# Fitting a nanobody to a helical face of a TetR family protein

The surface our binder covers is mostly helical, rich in leucine and dotted with charged side chains. It belongs to a Streptomyces protein containing the C-terminal domain of a TetR family transcriptional regulator.

Here is the target: MSTFRSPPSGRDARIRELLRRHVEPLVPAERVELTVDLLRVLANGLVLTAVEHHDAWPPERQLAVLDEALAAYGL

And here is the starting nanobody: QVQLQESGGGLVQPGGSLRLSCAASGFTGSILSMYWVRQAPEKGLEWVSTIHEYVGNKYYKDSVKGRFTVSRDNAKNTLYLQMNSLKPEDAAQYYCAALAFLDGDIRVYRGQGTQVTVSS

Modelled complex:
Amino acid sequence: MSTFRSPPSGRDARIRELLRRHVEPLVPAERVELTVDLLRVLANGLVLTAVEHHDAWPPERQLAVLDEALAAYGL
Amino acid sequence: QVQLQESGGGLVQPGGSLRLSCAASGFTGSILSMYWVRQAPEKGLEWVSTIHEYVGNKYYKDSVKGRFTVSRDNAKNTLYLQMNSLKPEDAAQYYCAALAFLDGDIRVYRGQGTQVTVSS
């Protein structure tokens, strides 16, 4: 049985709280936590993709993908 | 230091107009979306309007459609909310908010607000 990993850093908890506060007026209450998760996954996935494929993922492409995703989720 | 500073609030009669401004400064990353949200006394924050940078779409709460217009002047890095045909239920503290991509992460910001009062 593996033990649970260390809890998130204080910075991660603060980032999540700021995102939650931002998202609360924008989406139904039952979707707030999932929407915060989505924003974190999108940002992390984009960074990983851009690092692995730097030449194919200039900043403008990164921002366009994020903006399209935000629009799709009403953010 | 990233800052959002709202202005343009004040006292207006029903049916009147106000234009709110939100000056964005200190951003080193890219702003993706900007928002107007409002809060009346003893109420929660209520979404009013959204504008997206790259998609360019504008969205409004149903109760303000046709009366409010959101716009952005990218040269001045300023968000506007033109409010026409104001009603007593529009009275609130209005906050500007932004979502940006900075240092590989999504960052969110909200200003300190500007008061809109509607009374006869």
């Amino acid at each position: 049985m593996s033990t649970f990993r260390s809890p998130p850093s204080g910075r991660d908890a603060r980032i999540r709280e700021l995102l939650r506060r931002h998202v609360e007026p924008l989406v139904p209450a039952e979707r707030v936590e999932l929407t915060v998760d989505l924003l974190r996954v999108l940002a992390n996935g984009l960074v990983l993709t851009a690092v692995e494929h730097h030449d194919a993922w200039p900043p403008e492409r990164q921002l366009a993908v994020l903006d399209e995703a935000l629009a799709a989720y009403g953010l | 230091q990233v800052q959002l500073q709202e202005s343009g609030g004040g006292l207006v009669q029903p049916g009147g107009s106000l234009r709110l401004s939100c000056a964005a400064s200190g951003f080193t990353g890219s702003i993706l979306s900007m928002y107007w949200v409002r809060q009346a006394p003893e109420k929660g924050l209520e979404w009013v309007s959204t504008i997206h940078e790259y998609v360019g779409n504008k969205y409004y709460k149903d109760s303000v459609k046709g009366r409010f217009t959101v716009s952005r002047d990218n040269a001045k890095n300023t968000l506007y909310l033109q409010m026409n045909s104001l009603k007593p239920e529009d009275a609130a503290q209005y906050y500007c908010a932004a979502l940006a991509f900075l240092d590989g992460d999504i960052r969110v910001y909200r200003g300190q607000g500007t008061q809109v009062t509607v009374s006869s």

Every structure and binding effect we discuss is computed rather than measured. Residues are numbered sequentially along each chain, without an antibody numbering scheme. Mutations are always in the binder, whose binding loops are CDR1, CDR2 and CDR3. Each candidate is built on the running best, initially the starting design, and compared with it.

## 1. L99F and I106R

Once L99F and I106R are introduced, the predicted interaction weakens sharply. In CDR3, L99 rests against the target's H22 and L70, and I106 against its L39 and A43. The variant cannot be placed reliably. Arginine probably suits that nonpolar patch poorly, but crowding by phenylalanine could also contribute.

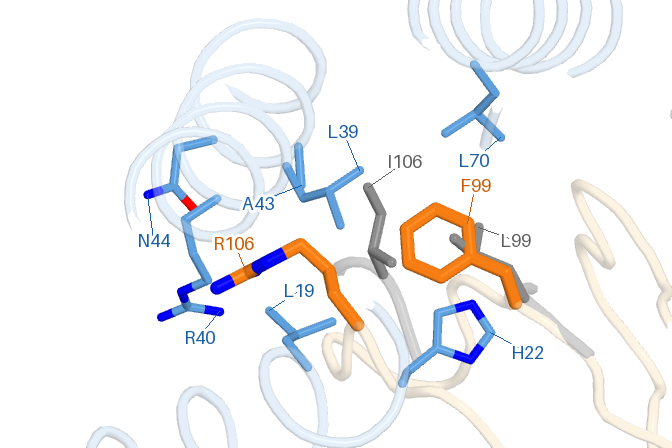
I106R and L99F are overlaid on the earlier pose, with old side chains gray, new ones orange and target residues, including H22, L39, A43 and L70, blue. Here and below, any dashes link polar atoms that lie close in one sampled model; the text goes by what most predictions agree on, which may be fewer bonds.

## 2. S30F and F101L

The S30F, F101L variant is predicted to be a much weaker binder than the running best. Position 30, in CDR1, touches the target's L63 either way. In CDR3, F101 spans the target's A43, L46, L63 and L66, whereas leucine reaches only A43. That lost coverage is a plausible cause, though the mutations are not separated.

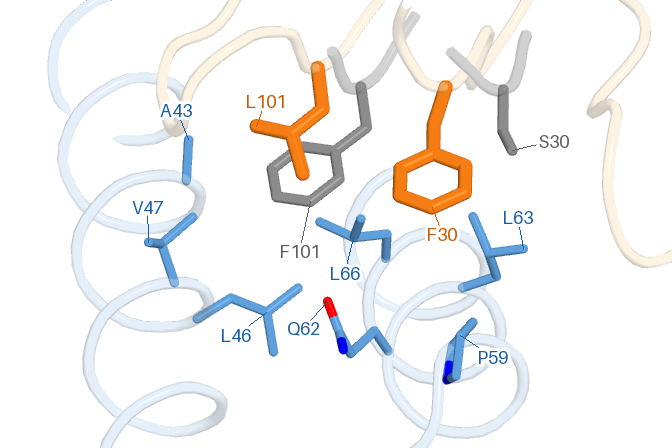
F101L and S30F appear beside the target's A43, L46, L63 and L66.

## 3. H52S

If H52S is made, binding is expected to be far poorer. H52, in CDR2, lies against the target's A71 and hydrogen-bonds to the backbone of its terminal L75. No dependable pose emerges with serine, which is presumably too short to do either job.

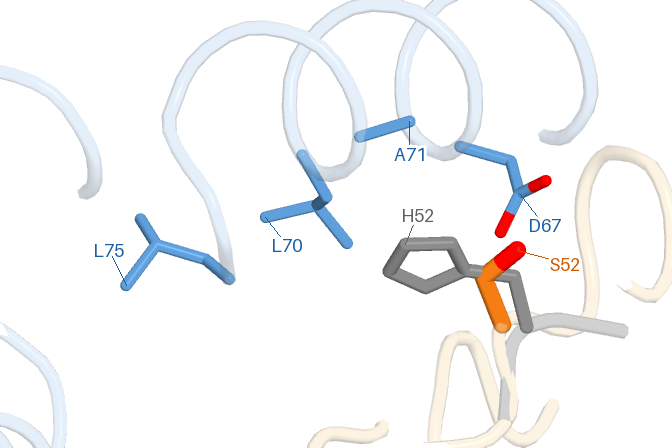
H52S is overlaid on the earlier pose near the target's A71 and L75.

## 4. Y54F

Probably, Y54F leaves the binder holding the target less tightly, the prediction says. This CDR2 ring still meets the target's L63 and D67, but the residue's backbone hydrogen bond to D67 disappears. The binder's L32 and S33 also lose contacts with the target's L63 and L75, respectively, so removing the hydroxyl may shift the loops.

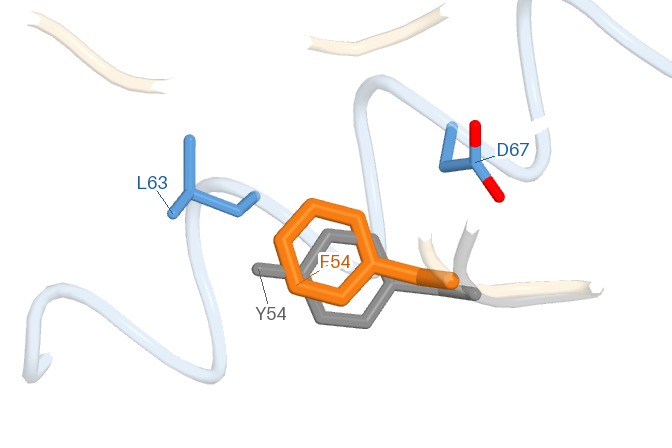
Y54F sits beside the target's L63 and D67.

## 5. Y54D

Y54D yields a binder predicted to grip far less firmly than the running best. Its placement is uncertain, but we can infer a difficulty: aspartate removes the ring lying on the target's L63 and brings negative charge toward its D67.

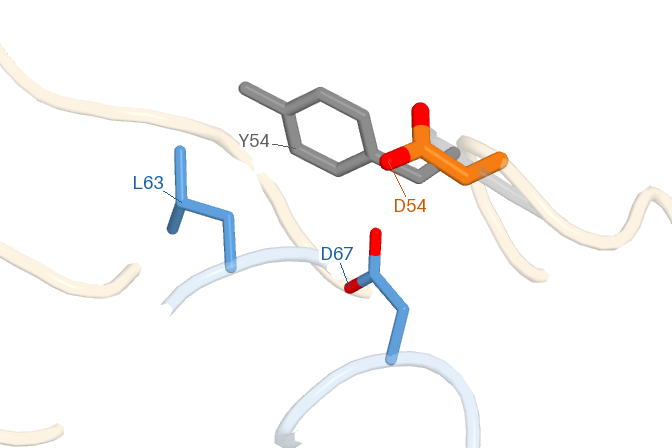
Y54D is shown with the target's L63 and D67.

## 6. Y35M and G104E

Once Y35M and G104E are introduced, the modelled interaction weakens greatly. Y35, in CDR1, contacts the target's H22, L26 and L75. Methionine misses L75, and the binder's S33 loses its hydrogen bond there. In CDR3, glutamate presses a charged side chain against the target's nonpolar V47, which glycine only grazes. Either mutation could be costly.

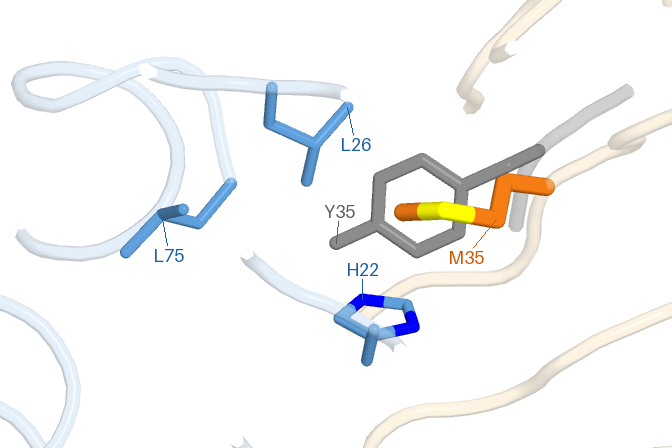
Y35M appears among the target's H22, L26 and L75.

## 7. Y35W

The Y35W variant is computed to be a far weaker binder. No reliable arrangement is found for it. Perhaps the larger ring cannot fit where tyrosine sits among the target's H22, L26 and L75.

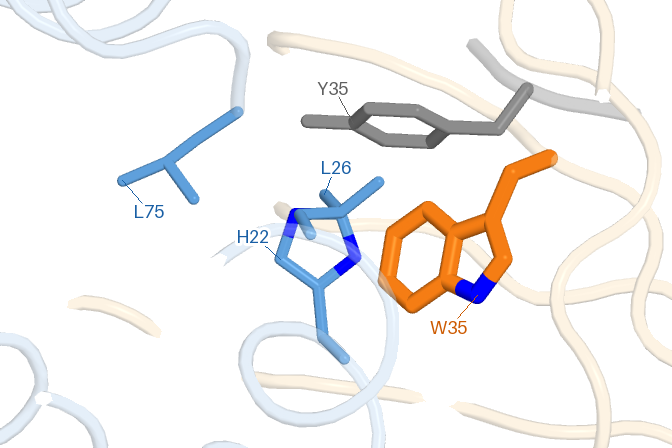
Y35W is drawn with the target's H22, L26 and L75.

## 8. Y35F

If Y35F is made, predicted binding is much poorer. Phenylalanine keeps the target's H22 and L75 but loses L26. The binder's S33 again loses its hydrogen bond, although its W47 and H52 gain contacts. This site seems to need both tyrosine's size and its hydroxyl, though no hydroxyl partner is evident.

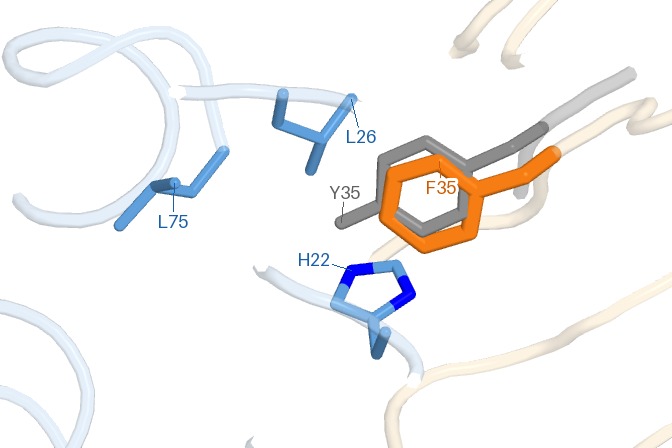
Y35F lies near the target's H22, L26 and L75.

## 9. V55S

V55S probably leaves the binder attached more tightly, according to the calculation. This CDR2 position already makes a backbone hydrogen bond to the target's D67. Serine keeps it and adds a side-chain bond, and pairing a hydroxyl with a carboxylate plausibly explains the gain. We carry V55S forward.

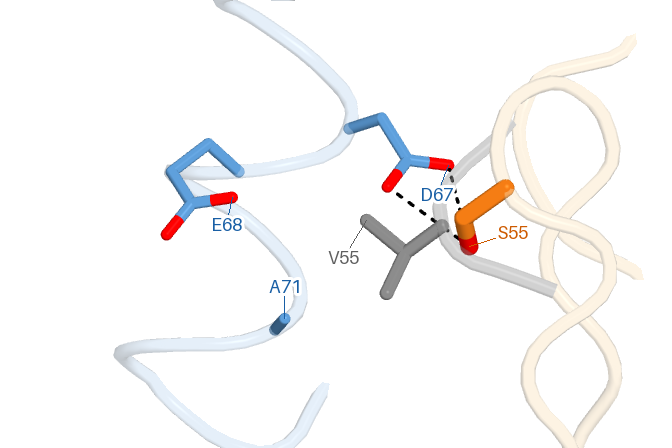
V55S appears beside the target's D67, E68 and A71.

## 10. Y54F with S55 present

Y54F yields a binder expected to grip much less firmly than the new running best. Phenylalanine retains contact with the target's L63, A64 and D67, keeps the backbone hydrogen bond and even reaches E60. The binder's framework residue V37 leaves the target's P25, but these contacts do not explain so large a loss.

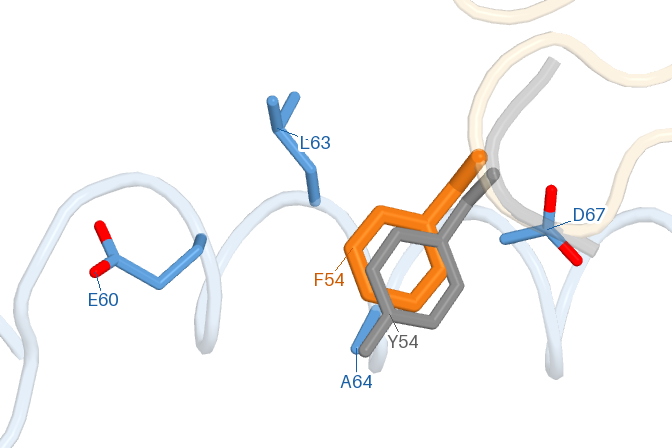
Y54F is shown with the target's E60, L63, A64 and D67.

## 11. F101W

Once F101W is introduced, the predicted interaction strengthens. Tryptophan keeps the target's A43, L46 and L66, adds V47 and L63, and hydrogen-bonds to Q62. The broader ring apparently fills this hydrophobic patch well enough to outweigh the backbone hydrogen bonds to the target's D67 that the binder's Y54 and S55 lose. F101W joins the running best.

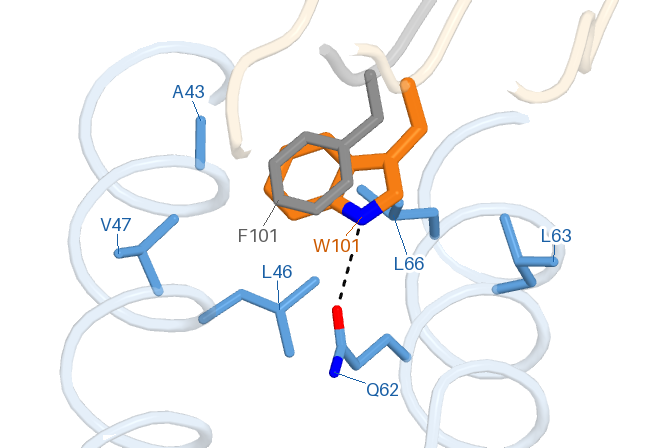
F101W sits among the target's A43, L46, V47, Q62, L63 and L66.

## 12. Y54F with S55 and W101 present

The Y54F variant is predicted to be a weaker binder than the running best. Here tyrosine only brushes the target's L63, while phenylalanine settles against L63 and D67. The contacts leave the preference for tyrosine unexplained.

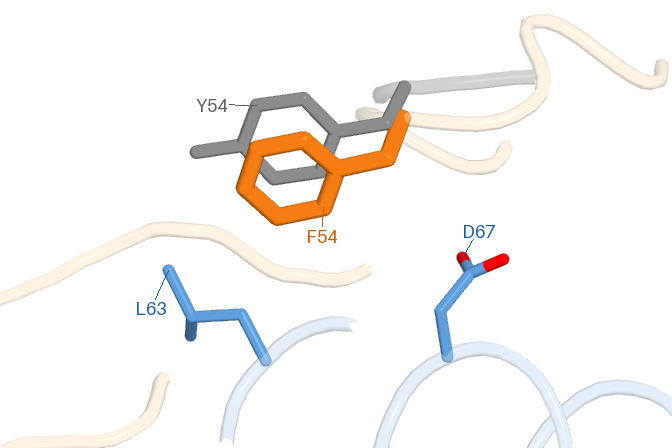
Y54F appears next to the target's L63 and D67.

## 13. S30V and A98T

If S30V and A98T are made, binding is expected to be comparable. Position 30 still meets the target's L63, and position 98, in CDR3, still skims its H22. The binder's W101 loses the target's Q62 and L63 without evident net cost. We keep neither mutation.

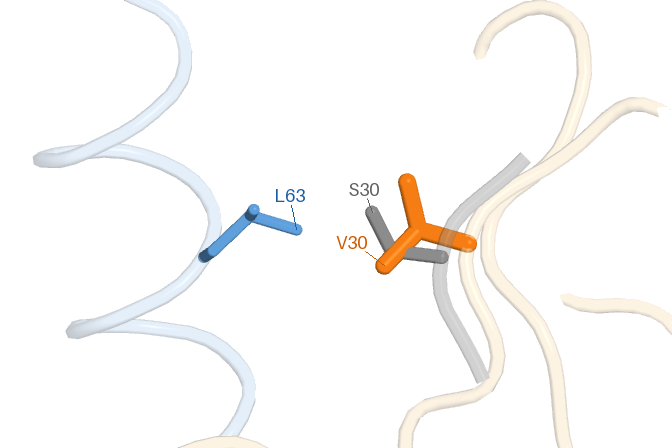
S30V is drawn beside the target's L63.

## 14. H52F and A98N

Probably, H52F and A98N leave the modelled binder holding far less tightly. Its pose is unresolved. Phenylalanine cannot reproduce histidine's hydrogen bond to the target's L75 backbone, a likely cost, although asparagine near the target's H22 may also matter.

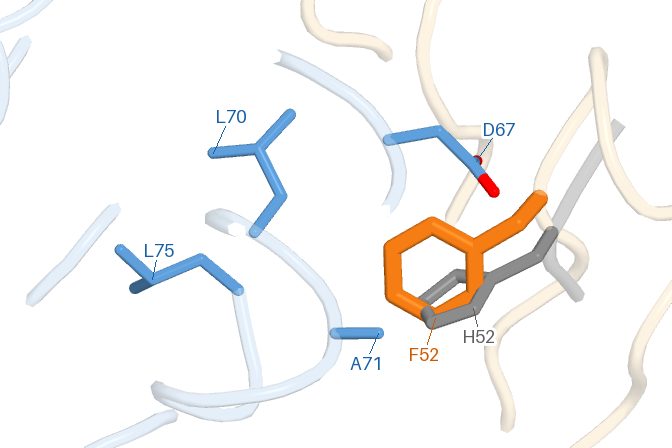
H52F appears with the target's D67, L70, A71 and L75.

## 15. H52S with S55 and W101 present

H52S yields a binder computed to grip far less firmly. Histidine touches the target's A71 and L75 and bonds to the L75 backbone; serine scarcely reaches its D67. The binder's S33 picks up a bond to L75, which apparently cannot replace histidine's combination of bulk and hydrogen bonding.

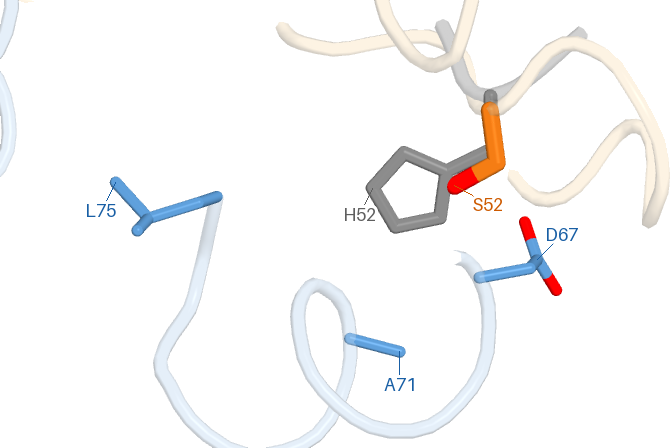
H52S lies near the target's D67, A71 and L75.

## 16. I106F and R107L

Once I106F and R107L are introduced, the predicted interaction strengthens. Phenylalanine keeps the target's L39 and A43 and extends to L42 and L66. Leucine makes no lasting contact, but removes a positive charge near the target's R11. Elsewhere, the binder's S55 regains its backbone bond, while its D105 loses a salt bridge to the target's R40. Fuller packing, reduced repulsion or both may be responsible. We carry both mutations forward.

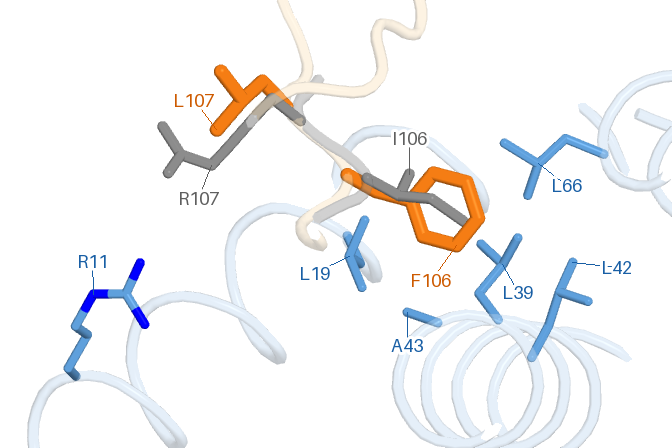
I106F and R107L are shown with the target's R11, L39, L42, A43 and L66.

## 17. F106N

The F106N variant is predicted to be a much weaker binder than the running best. It has no trustworthy pose. Small, polar asparagine is presumably a poor substitute for a ring covering the target's L39, L42, A43 and L66, so F106 stays.

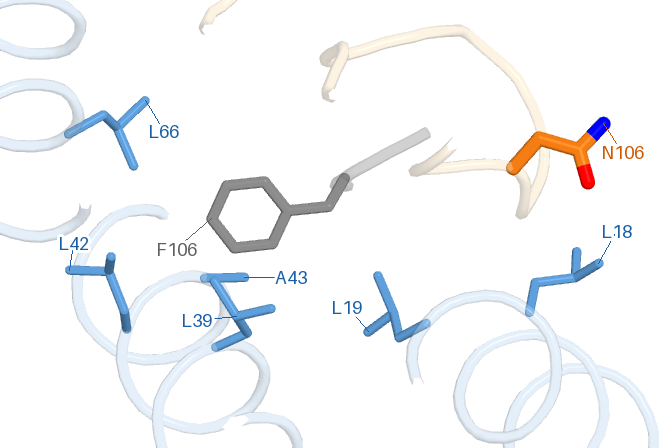
F106N is overlaid on the earlier pose near the target's L39, L42, A43 and L66.

## What this target wants from a binder

The best design overall carries V55S, F101W, I106F and R107L. Its interface is confidently modelled, and its predicted binding is far better than that of the starting design.

Here is its sequence: QVQLQESGGGLVQPGGSLRLSCAASGFTGSILSMYWVRQAPEKGLEWVSTIHEYSGNKYYKDSVKGRFTVSRDNAKNTLYLQMNSLKPEDAAQYYCAALAWLDGDFLVYRGQGTQVTVSS

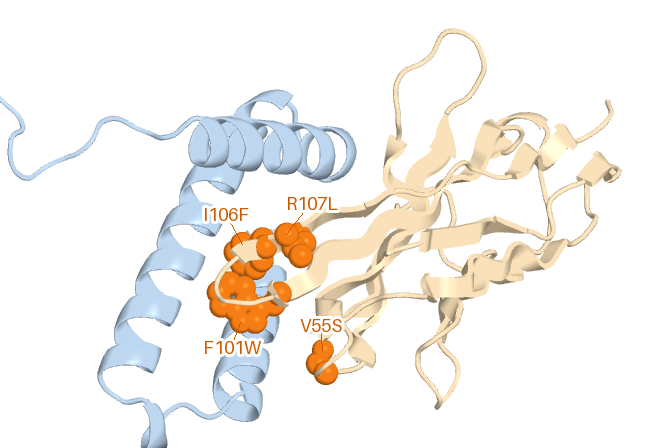
The whole final complex shows the target in pale blue, the binder in pale orange and the mutated side chains as orange spheres.

The predictions favor large aromatic side chains in CDR3: tryptophan at 101 over the target's A43, L46, V47 and L66, and phenylalanine at 106 over its L39, L42, A43 and L66. The gain with F106 comes together with uncharged leucine at 107.

Elsewhere, they favor side chains with some polarity: serine at 55 bonding to the target's D67, histidine at 52 reaching its L75 backbone, and tyrosines at 35 and 54, where even phenylalanine falls short. Positions 30 and 98 appear to tolerate modest changes.

They argue against replacing those tyrosines or that histidine, shrinking position 101, bringing an acid toward the target's D67, or putting a polar or charged side chain at 106.